A nanobody against a galactitol-specific phosphotransferase component

The starting design was a 125-residue nanobody that sat against its target mainly through CDR2, the adjoining framework and CDR3. The target was the galactitol-specific phosphotransferase enzyme IIB component from Eubacteriaceae.

Target sequence: MKTVLVACGAAVATSTVVAKKIEKIASENGVELKTVQAKASEVAQKAAEIKPDIIVCTCQLEGDVDIPVMNGRSFLTGINLQKTTGELLEILRG

Starting design: DVQLVESGGGLVQPGGSLRLSCAASGFTSSLYSMGWFRQAPGKEREFIGAISWDGGITYYAISERGRFTISRDNSKNTLYLQMNSLRPEDTAVYYCAASRGPAALRRRESEYDYWGQGTLVTVSS

Computed backbone of the complex, before any changes:
């Protein structure tokens, strides 16, 4: 079971859209995962608590965690989605 | 052949500002993440921050919060580091780096494939 921490700015609806897209991609590719959503300001604390396999965000982040941070904007816009999806799956299968 | 060339380093007084540039060439697309590192004399190279291929997200080391800003201009294939409120402990050689993987931002130097030769920043009264 893999865990993806999804972080966006103040817009909760945005992180929900990204999280649902990631869950669908995982289902379509046979990857078991769950998503956890957090505000950007809470990411460092949440990452230490749950120790996710990857952080996917659409905003500026800060932290001392050794966890990959992925640009999640492609899941909102569709631009470069295929390459971003491939890299996501590569990291999750890891 | 990929090249990264830093510029803009120099001598600056404490409290001052500098803007570093990193000119990138030889990439076949803009789909690469970039980051800034620095190495003070006698210390290991340390991560400053990174930026995604489209400039849409940035990731900074906590110690640099609010003083340093990373940006990129893909029309010029150039990465920037704006440094404000400089202190003597910021004295270091500053390096830009690039990763072949476009989506994930990394903080470990071993995950970056291409490196510049560095530009020296000296903060001294």
């Amino acid at each position: 079971m893999k865990t993806v921490l999804v972080a966006c700015g103040a817009a909760v609806a945005t992180s929900t859209v990204v999280a649902k897209k990631i869950e669908k991609i995982a289902s379509e590719n046979g990857v078991e995962l769950k998503t956890v959503q957090a505000k950007a300001s809470e990411v460092a604390q949440k990452a230490a608590e749950i120790k996710p396999d990857i952080i996917v965000c659409t905003c500026q982040l800060e932290g001392d965690v050794d966890i990959p941070v992925m640009n999640g904007r492609s899941f909102l816009t569709g631009i470069n989605l295929q390459k971003t999806t491939g890299e996501l799956l590569e990291i999750l299968r890891g | 052949d990929v090249q990264l060339v830093e510029s803009g380093g120099g001598l600056v007084q404490p409290g001052g500002s500098l803007r570093l540039s990193c000119a990138a060439s030889g990439f076949t697309s803009s789909l690469y993440s970039m980051g800034w590192f620095r190495q003070a004399p006698g210390k290991e190279r340390e991560f400053i921050g990174a930026i995604s291929w489209d400039g849409g997200i940035t990731y900074y080391a906590i110690s640099e919060r609010g003083r340093f800003t990373i940006s990129r201009d893909n029309s010029k294939n150039t990465l920037y580091l704006q440094m404000n409120s400089l202190r003597p402990e910021d004295t270091a050689v500053y390096y830009c780096a690039a990763s072949r993987g476009p989506a994930a931002l990394r903080r470990r130097e071993s995950e970056y494939d291409y490196w510049g030769q560095g530009t020296l920043v000296t903060v001294s009264s």

All structures and binding effects were computed, not measured. Numbering is sequential along each chain and follows no antibody scheme.

Binder residues T58 to Y60 ran along the target's L61 to V65 loop, while binder A103 and L105 paired backbones with target N71 and V69. Salt bridges joined binder D54 to target R73, and binder R107 and R108 to target D64 and D66.

The first step changed I to R at position 57, where isoleucine had rested against target C57, T58, C59 and N71. Predicted affinity fell sharply, and the start remained the working design. No reliable pose emerged; a long, charged side chain probably suited this largely nonpolar patch poorly.

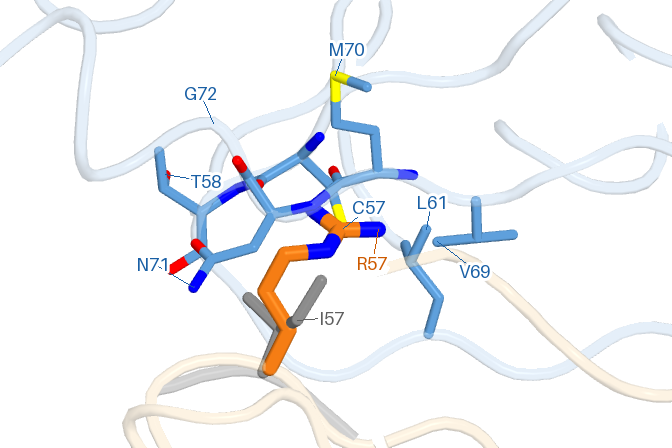
I to R at position 57, overlaid on the earlier pose near target C57, T58 and N71, with the old side chain gray, the new one orange and target residues blue. The close-ups each come from a single predicted structure, whose polar contacts are dashed; a bond that most other predictions lack is treated as absent in the text.

The next step combined I to H at position 57, on that same patch, with L to F at position 105, where leucine touched target V69. The pair greatly underperformed in silico and was dropped. The complex could not be placed with confidence, and neither ring could be blamed separately.

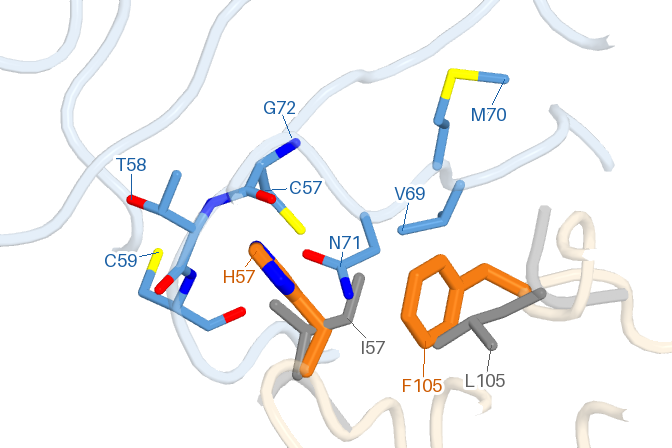
I to H at position 57 and L to F at position 105, overlaid on the earlier pose near target C57 and V69.

A to I at position 104 replaced an alanine whose only contact was a backbone hydrogen bond to target E87. Predicted affinity rose, and this became the working design. Isoleucine lay against target M70, E87 and I91, suggesting that its branched shape fitted this spot between strand and helix.

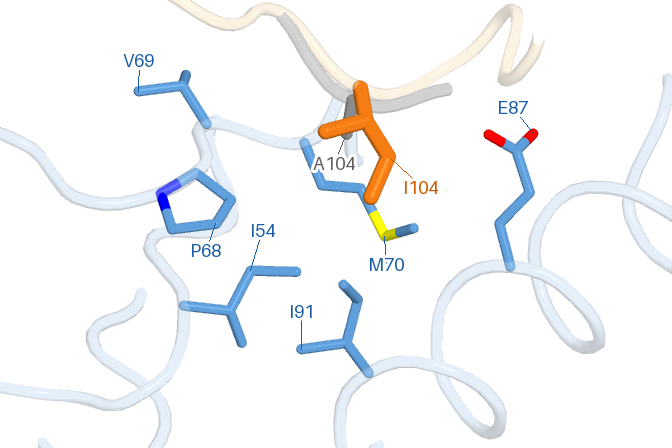
A to I at position 104, with target M70, E87 and I91.

G to S at position 101 came with R to K at position 107. The glycine had grazed target E87; the arginine had bonded to the target's G63 backbone and paired with D64. Together they were predicted to strengthen binding, and both were kept. Serine remained peripheral, while lysine formed salt bridges with target D64 and D66 and bonded to the V65 backbone. Better pairing with this acidic loop is plausible, but neither change was isolated.

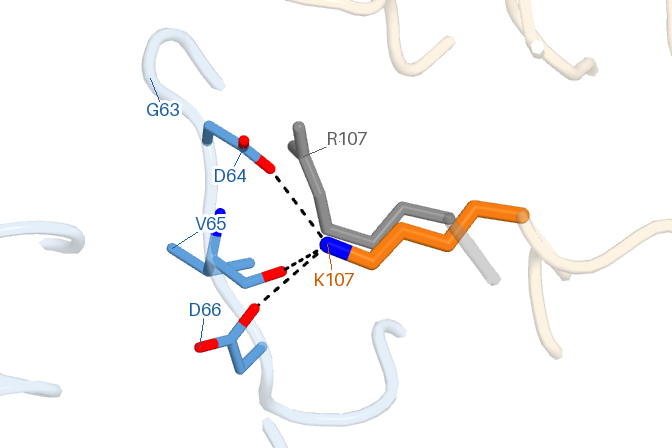
R to K at position 107, with target G63 to D66.

P to D at position 102 removed a proline lying against target K83 and E87. The change was predicted to be neutral, so proline stayed. Aspartate gained a hydrogen bond to target N80 and a salt bridge with K83, perhaps offset by repulsion from nearby E87.

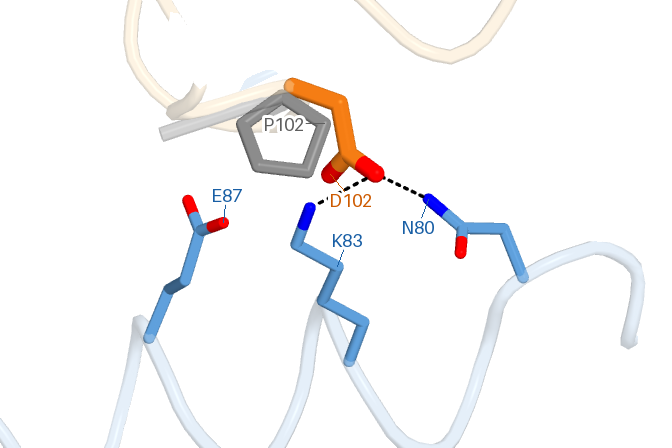
P to D at position 102, with target N80, K83 and E87.

I to W at position 104 enlarged the residue touching target M70, E87 and I91. Predicted affinity held about level, and isoleucine was retained. Tryptophan additionally reached target I54, P68 and V69 and hydrogen-bonded to E87, but binder S52 and W53 lost contacts, which may have cancelled the gain.

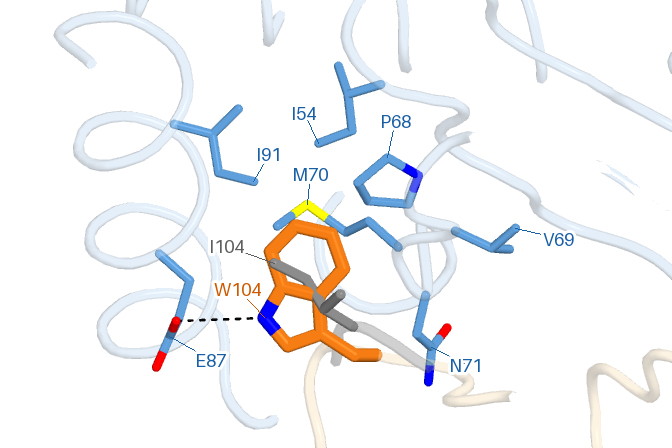
I to W at position 104, with target I54, P68, M70 and E87.

Another step paired G to N at position 56 with L to F at position 105. The glycine had skimmed target R73, and the leucine had paired backbones with target V69. Predicted affinity decreased, and neither was kept. Asparagine met target R73 and phenylalanine spread over V69 to N71, but binder S52 lost its hydrogen bond to N71 and binder K107 its salt bridge with D66. The added bulk may have disturbed these polar contacts.

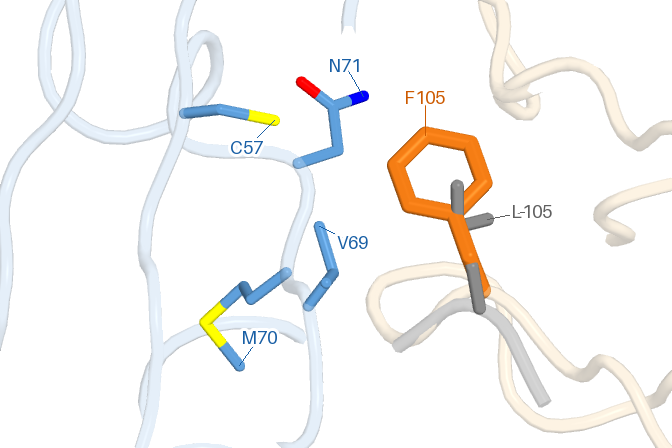
L to F at position 105, with target V69, M70 and N71.

S to Y at position 101 put a ring where serine had only brushed target E87. This was predicted to weaken binding and was set aside. Tyrosine touched target E87 and E90 and hydrogen-bonded to the latter, so the contacts did not explain the loss.

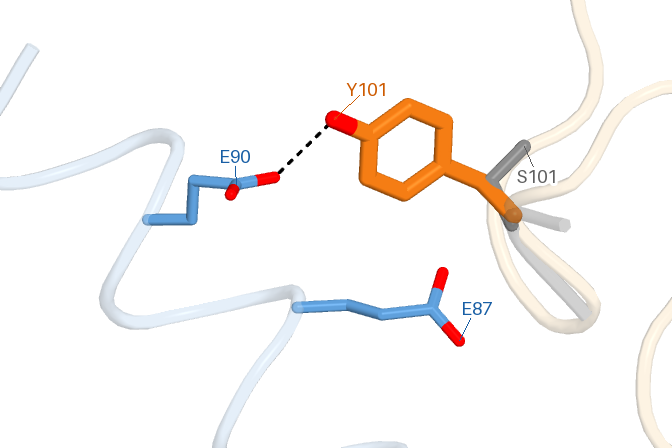
S to Y at position 101, with target E87 and E90.

L to K at position 105 added a charge to the residue whose backbone paired with target V69. Predicted affinity fell steeply, so leucine stayed. There was no dependable pose to inspect, but a charge may be costly beside paired backbones, where water has limited access.

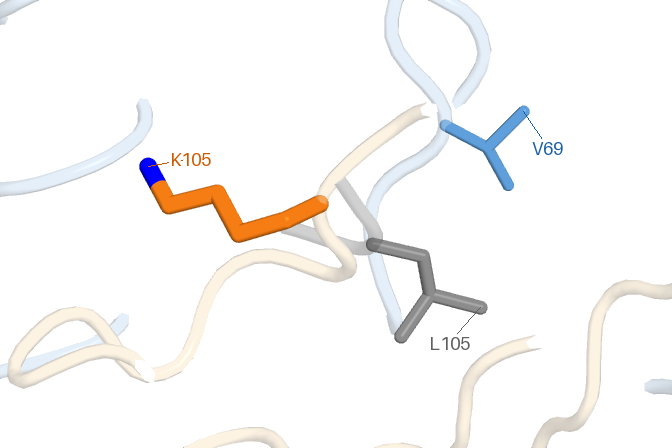
L to K at position 105, overlaid on the earlier pose beside target V69.

W to Q at position 53 accompanied A to L at position 103. The tryptophan had covered target I79 and N80; the alanine had nestled against target M70 and T84, its backbone bonded to N71 and E87. The combination was predicted to be strongly deleterious and was discarded. Glutamine bonded to target N71 but left the I79 patch, and binder positions 103 and 104 lost their backbone bonds to E87. Lost aromatic packing, crowding by leucine or both could have been responsible.

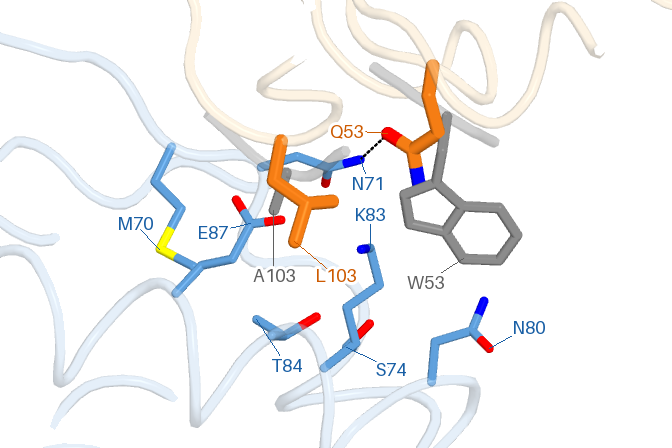
W to Q at position 53 and A to L at position 103, with target M70, N71, N80 and T84.

P to R at position 102 again replaced the proline touching target K83 and E87. The variant underperformed in silico and was not kept. Arginine engaged target N80 instead, and binder I104 no longer packed against E87, suggesting a looser hold on the helix.

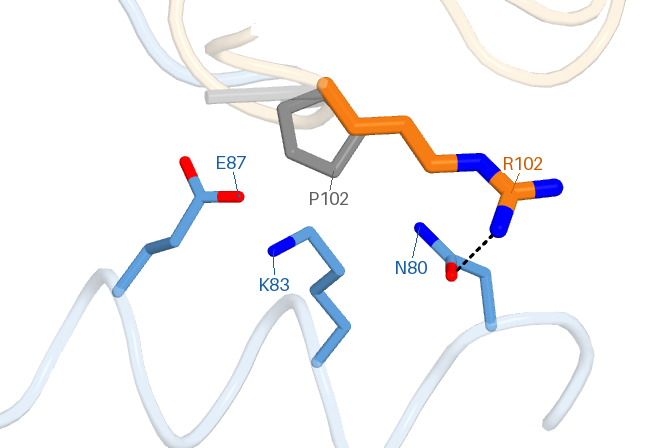
P to R at position 102, with target N80, K83 and E87.

D to N at position 54 was combined with I to W at position 104. The aspartate had bonded to target N71 and paired with R73; the isoleucine had touched target M70, E87 and I91. Predicted affinity decreased greatly, and both were dropped. No trustworthy pose resulted. Since tryptophan alone had been neutral, losing the aspartate was the likelier cause, although the changes may have interacted.

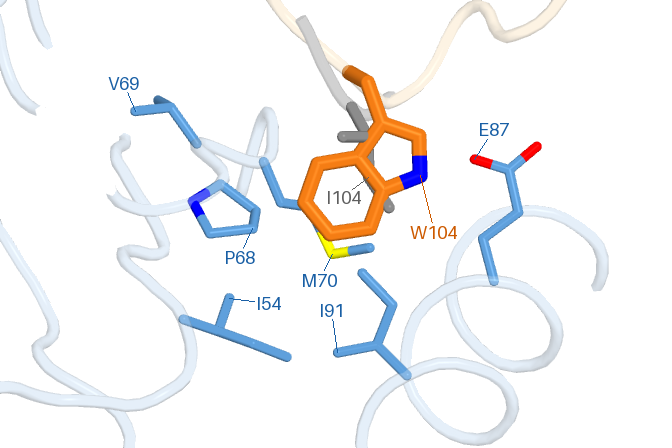
I to W at position 104, with target M70, E87 and I91.

Next came S to M at position 30 with T to F at position 58. The serine's backbone had hydrogen-bonded to target N80, and the threonine to target Q60. The pair was predicted to weaken binding and was left behind. Methionine made no stable contact, while phenylalanine leaned on target Q60 and paired backbones with L61. Losing the earlier hydrogen bonds may have mattered, but the two effects could not be separated.

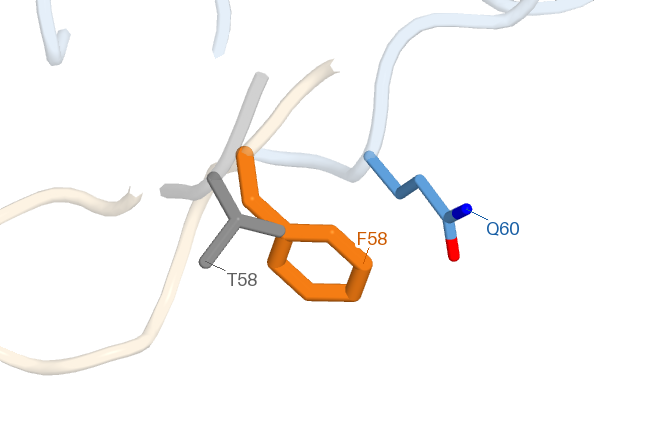
T to F at position 58, with target Q60.

I to F at position 104 exchanged the branched residue on target M70, E87 and I91 for a flat ring. Predicted affinity fell, and isoleucine stayed. Phenylalanine covered the same residues as tryptophan but made no hydrogen bond to target E87, and binder A103 lost its own. That difference may explain why the rings fared differently.

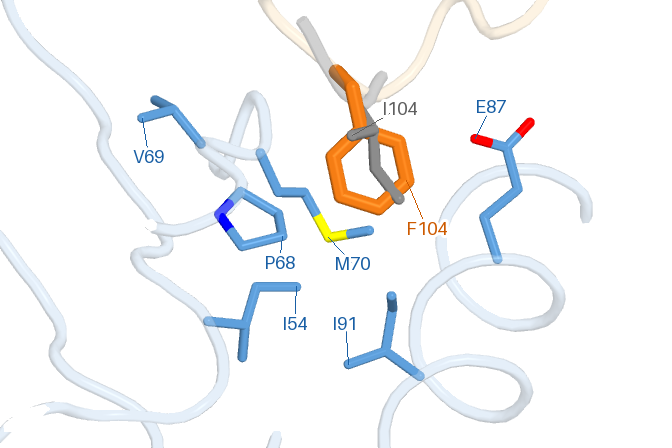
I to F at position 104, with target I54, P68, M70 and E87.

I to V at position 104 shortened that same isoleucine by one carbon. Predicted affinity was essentially unchanged, and the working design stood. Valine preserved the packing and the backbone bond to target E87, so the extra carbon appeared dispensable.

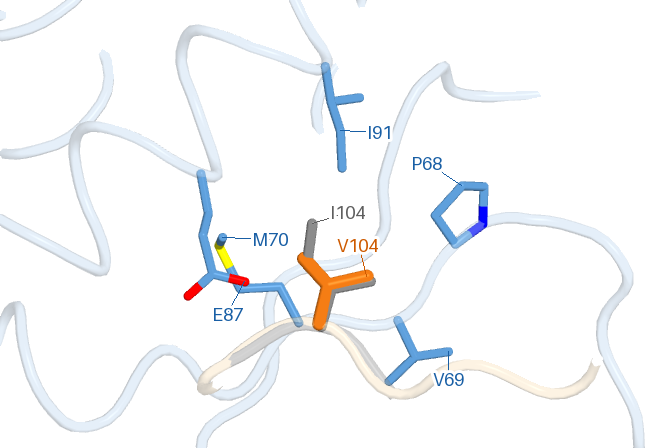
I to V at position 104, with target M70, E87 and I91.

P to L at position 102 and A to R at position 103 replaced the proline on target K83 and E87 and the alanine on target M70 and T84. The variant underperformed by a wide margin in silico and was discarded. Both new residues made only backbone bonds to target E87; their packing and the pairing with N71 were gone. Arginine may have been too large for the alanine's niche, though leucine could have contributed.

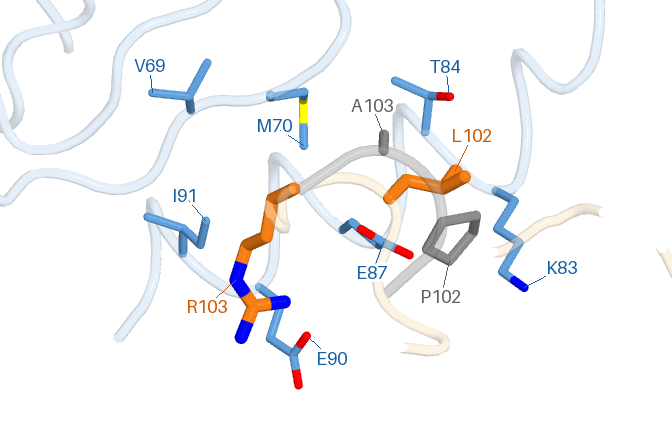
P to L at position 102 and A to R at position 103, with target M70, K83, T84 and E87.

S to T at position 33 altered a CDR1 residue with no lasting target contact. The change was predicted to be deleterious and was not adopted. Threonine also stayed clear of the target, but binder S52 lost its hydrogen bond to target N71 and binder P102 its contact with E87, suggesting an indirect effect on the loops.

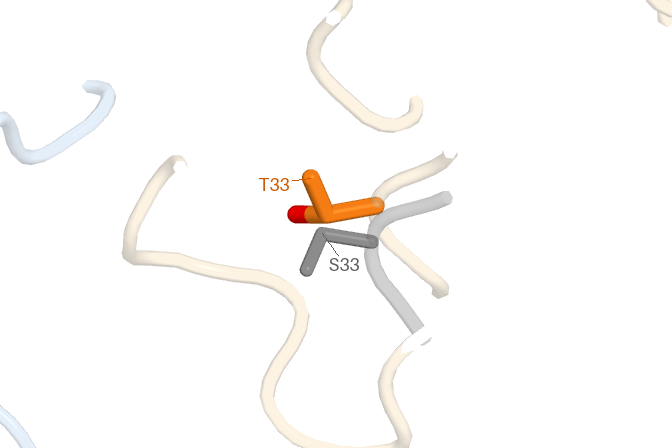
S to T at position 33, with no target residue near enough to draw.

I to S at position 104 put a small hydroxyl-bearing residue where isoleucine had met target M70, E87 and I91. Predicted affinity fell sharply, so isoleucine remained. Serine hydrogen-bonded to target E87, but neither it nor binder A103 rested against M70. The hydroxyl apparently could not make up for the missing nonpolar contact.

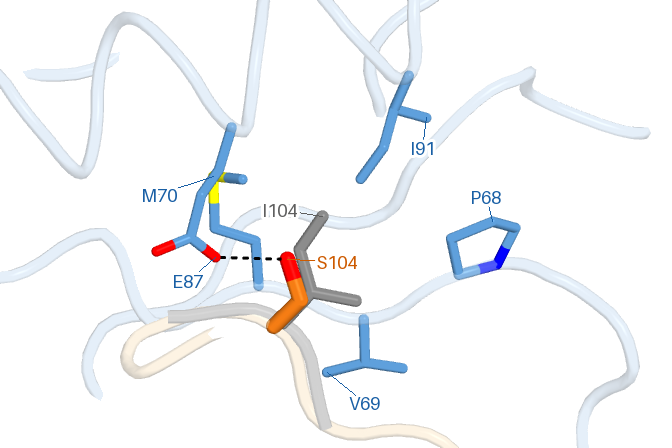
I to S at position 104, with target M70, E87 and I91.

I to T at position 104 put a branched hydroxyl-bearing residue in place of that isoleucine on target M70, E87 and I91. Predicted affinity increased, and the change was kept. Threonine retained the backbone bond to target E87, added a side-chain bond to it and touched P68. Binder I57 and Y59 gained packing, although binder D54 lost its salt bridge with target R73. Threonine probably combined serine's hydrogen bonding with a valine-like shape.

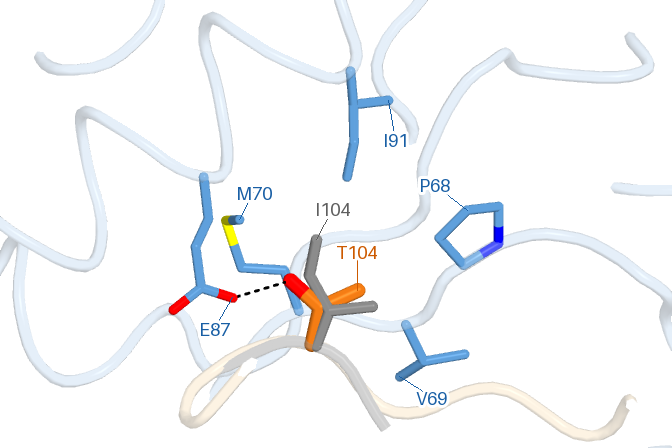
I to T at position 104, with target P68, M70 and E87.

This variant was the best overall and far outperformed the start in silico. It carried G to S at position 101, A to T at position 104 and R to K at position 107.

Final design: DVQLVESGGGLVQPGGSLRLSCAASGFTSSLYSMGWFRQAPGKEREFIGAISWDGGITYYAISERGRFTISRDNSKNTLYLQMNSLRPEDTAVYYCAASRSPATLRKRESEYDYWGQGTLVTVSS

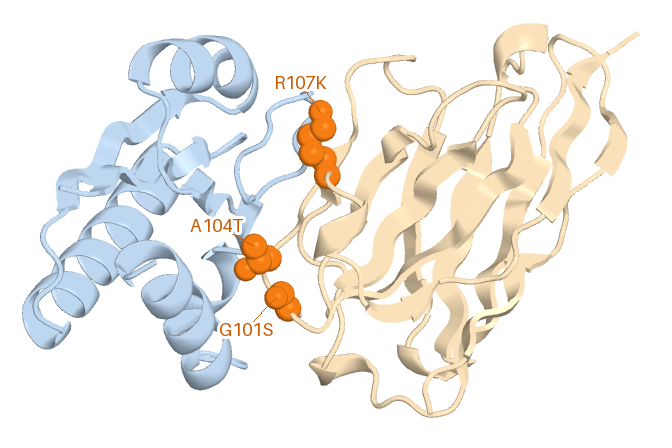
The final complex, with the target pale blue, the binder pale orange and side chains that differ from the start as orange spheres.

For this target, the predictions favored a binder that paired backbones through positions 58 and 60 with target L61 and G63, and through 103 and 105 with target N71 and V69. Around these sat nonpolar I57 and L105, aromatic W53 and Y59, and small A103, with D54 bonding to target N71, although the evidence at 53, 54 and 103 came from paired changes and Y59 was never varied. Positive side chains at binder positions 107 and 108 complemented target D64 and D66. Position 104 did best with a compact, branched residue able to hydrogen-bond to target E87, and 102 accepted proline or aspartate. The predictions disfavored positive charge at 57, 102 or 105, serine or phenylalanine at 104, tyrosine at 101 and threonine at 33, and they did not reward extra contact for its own sake.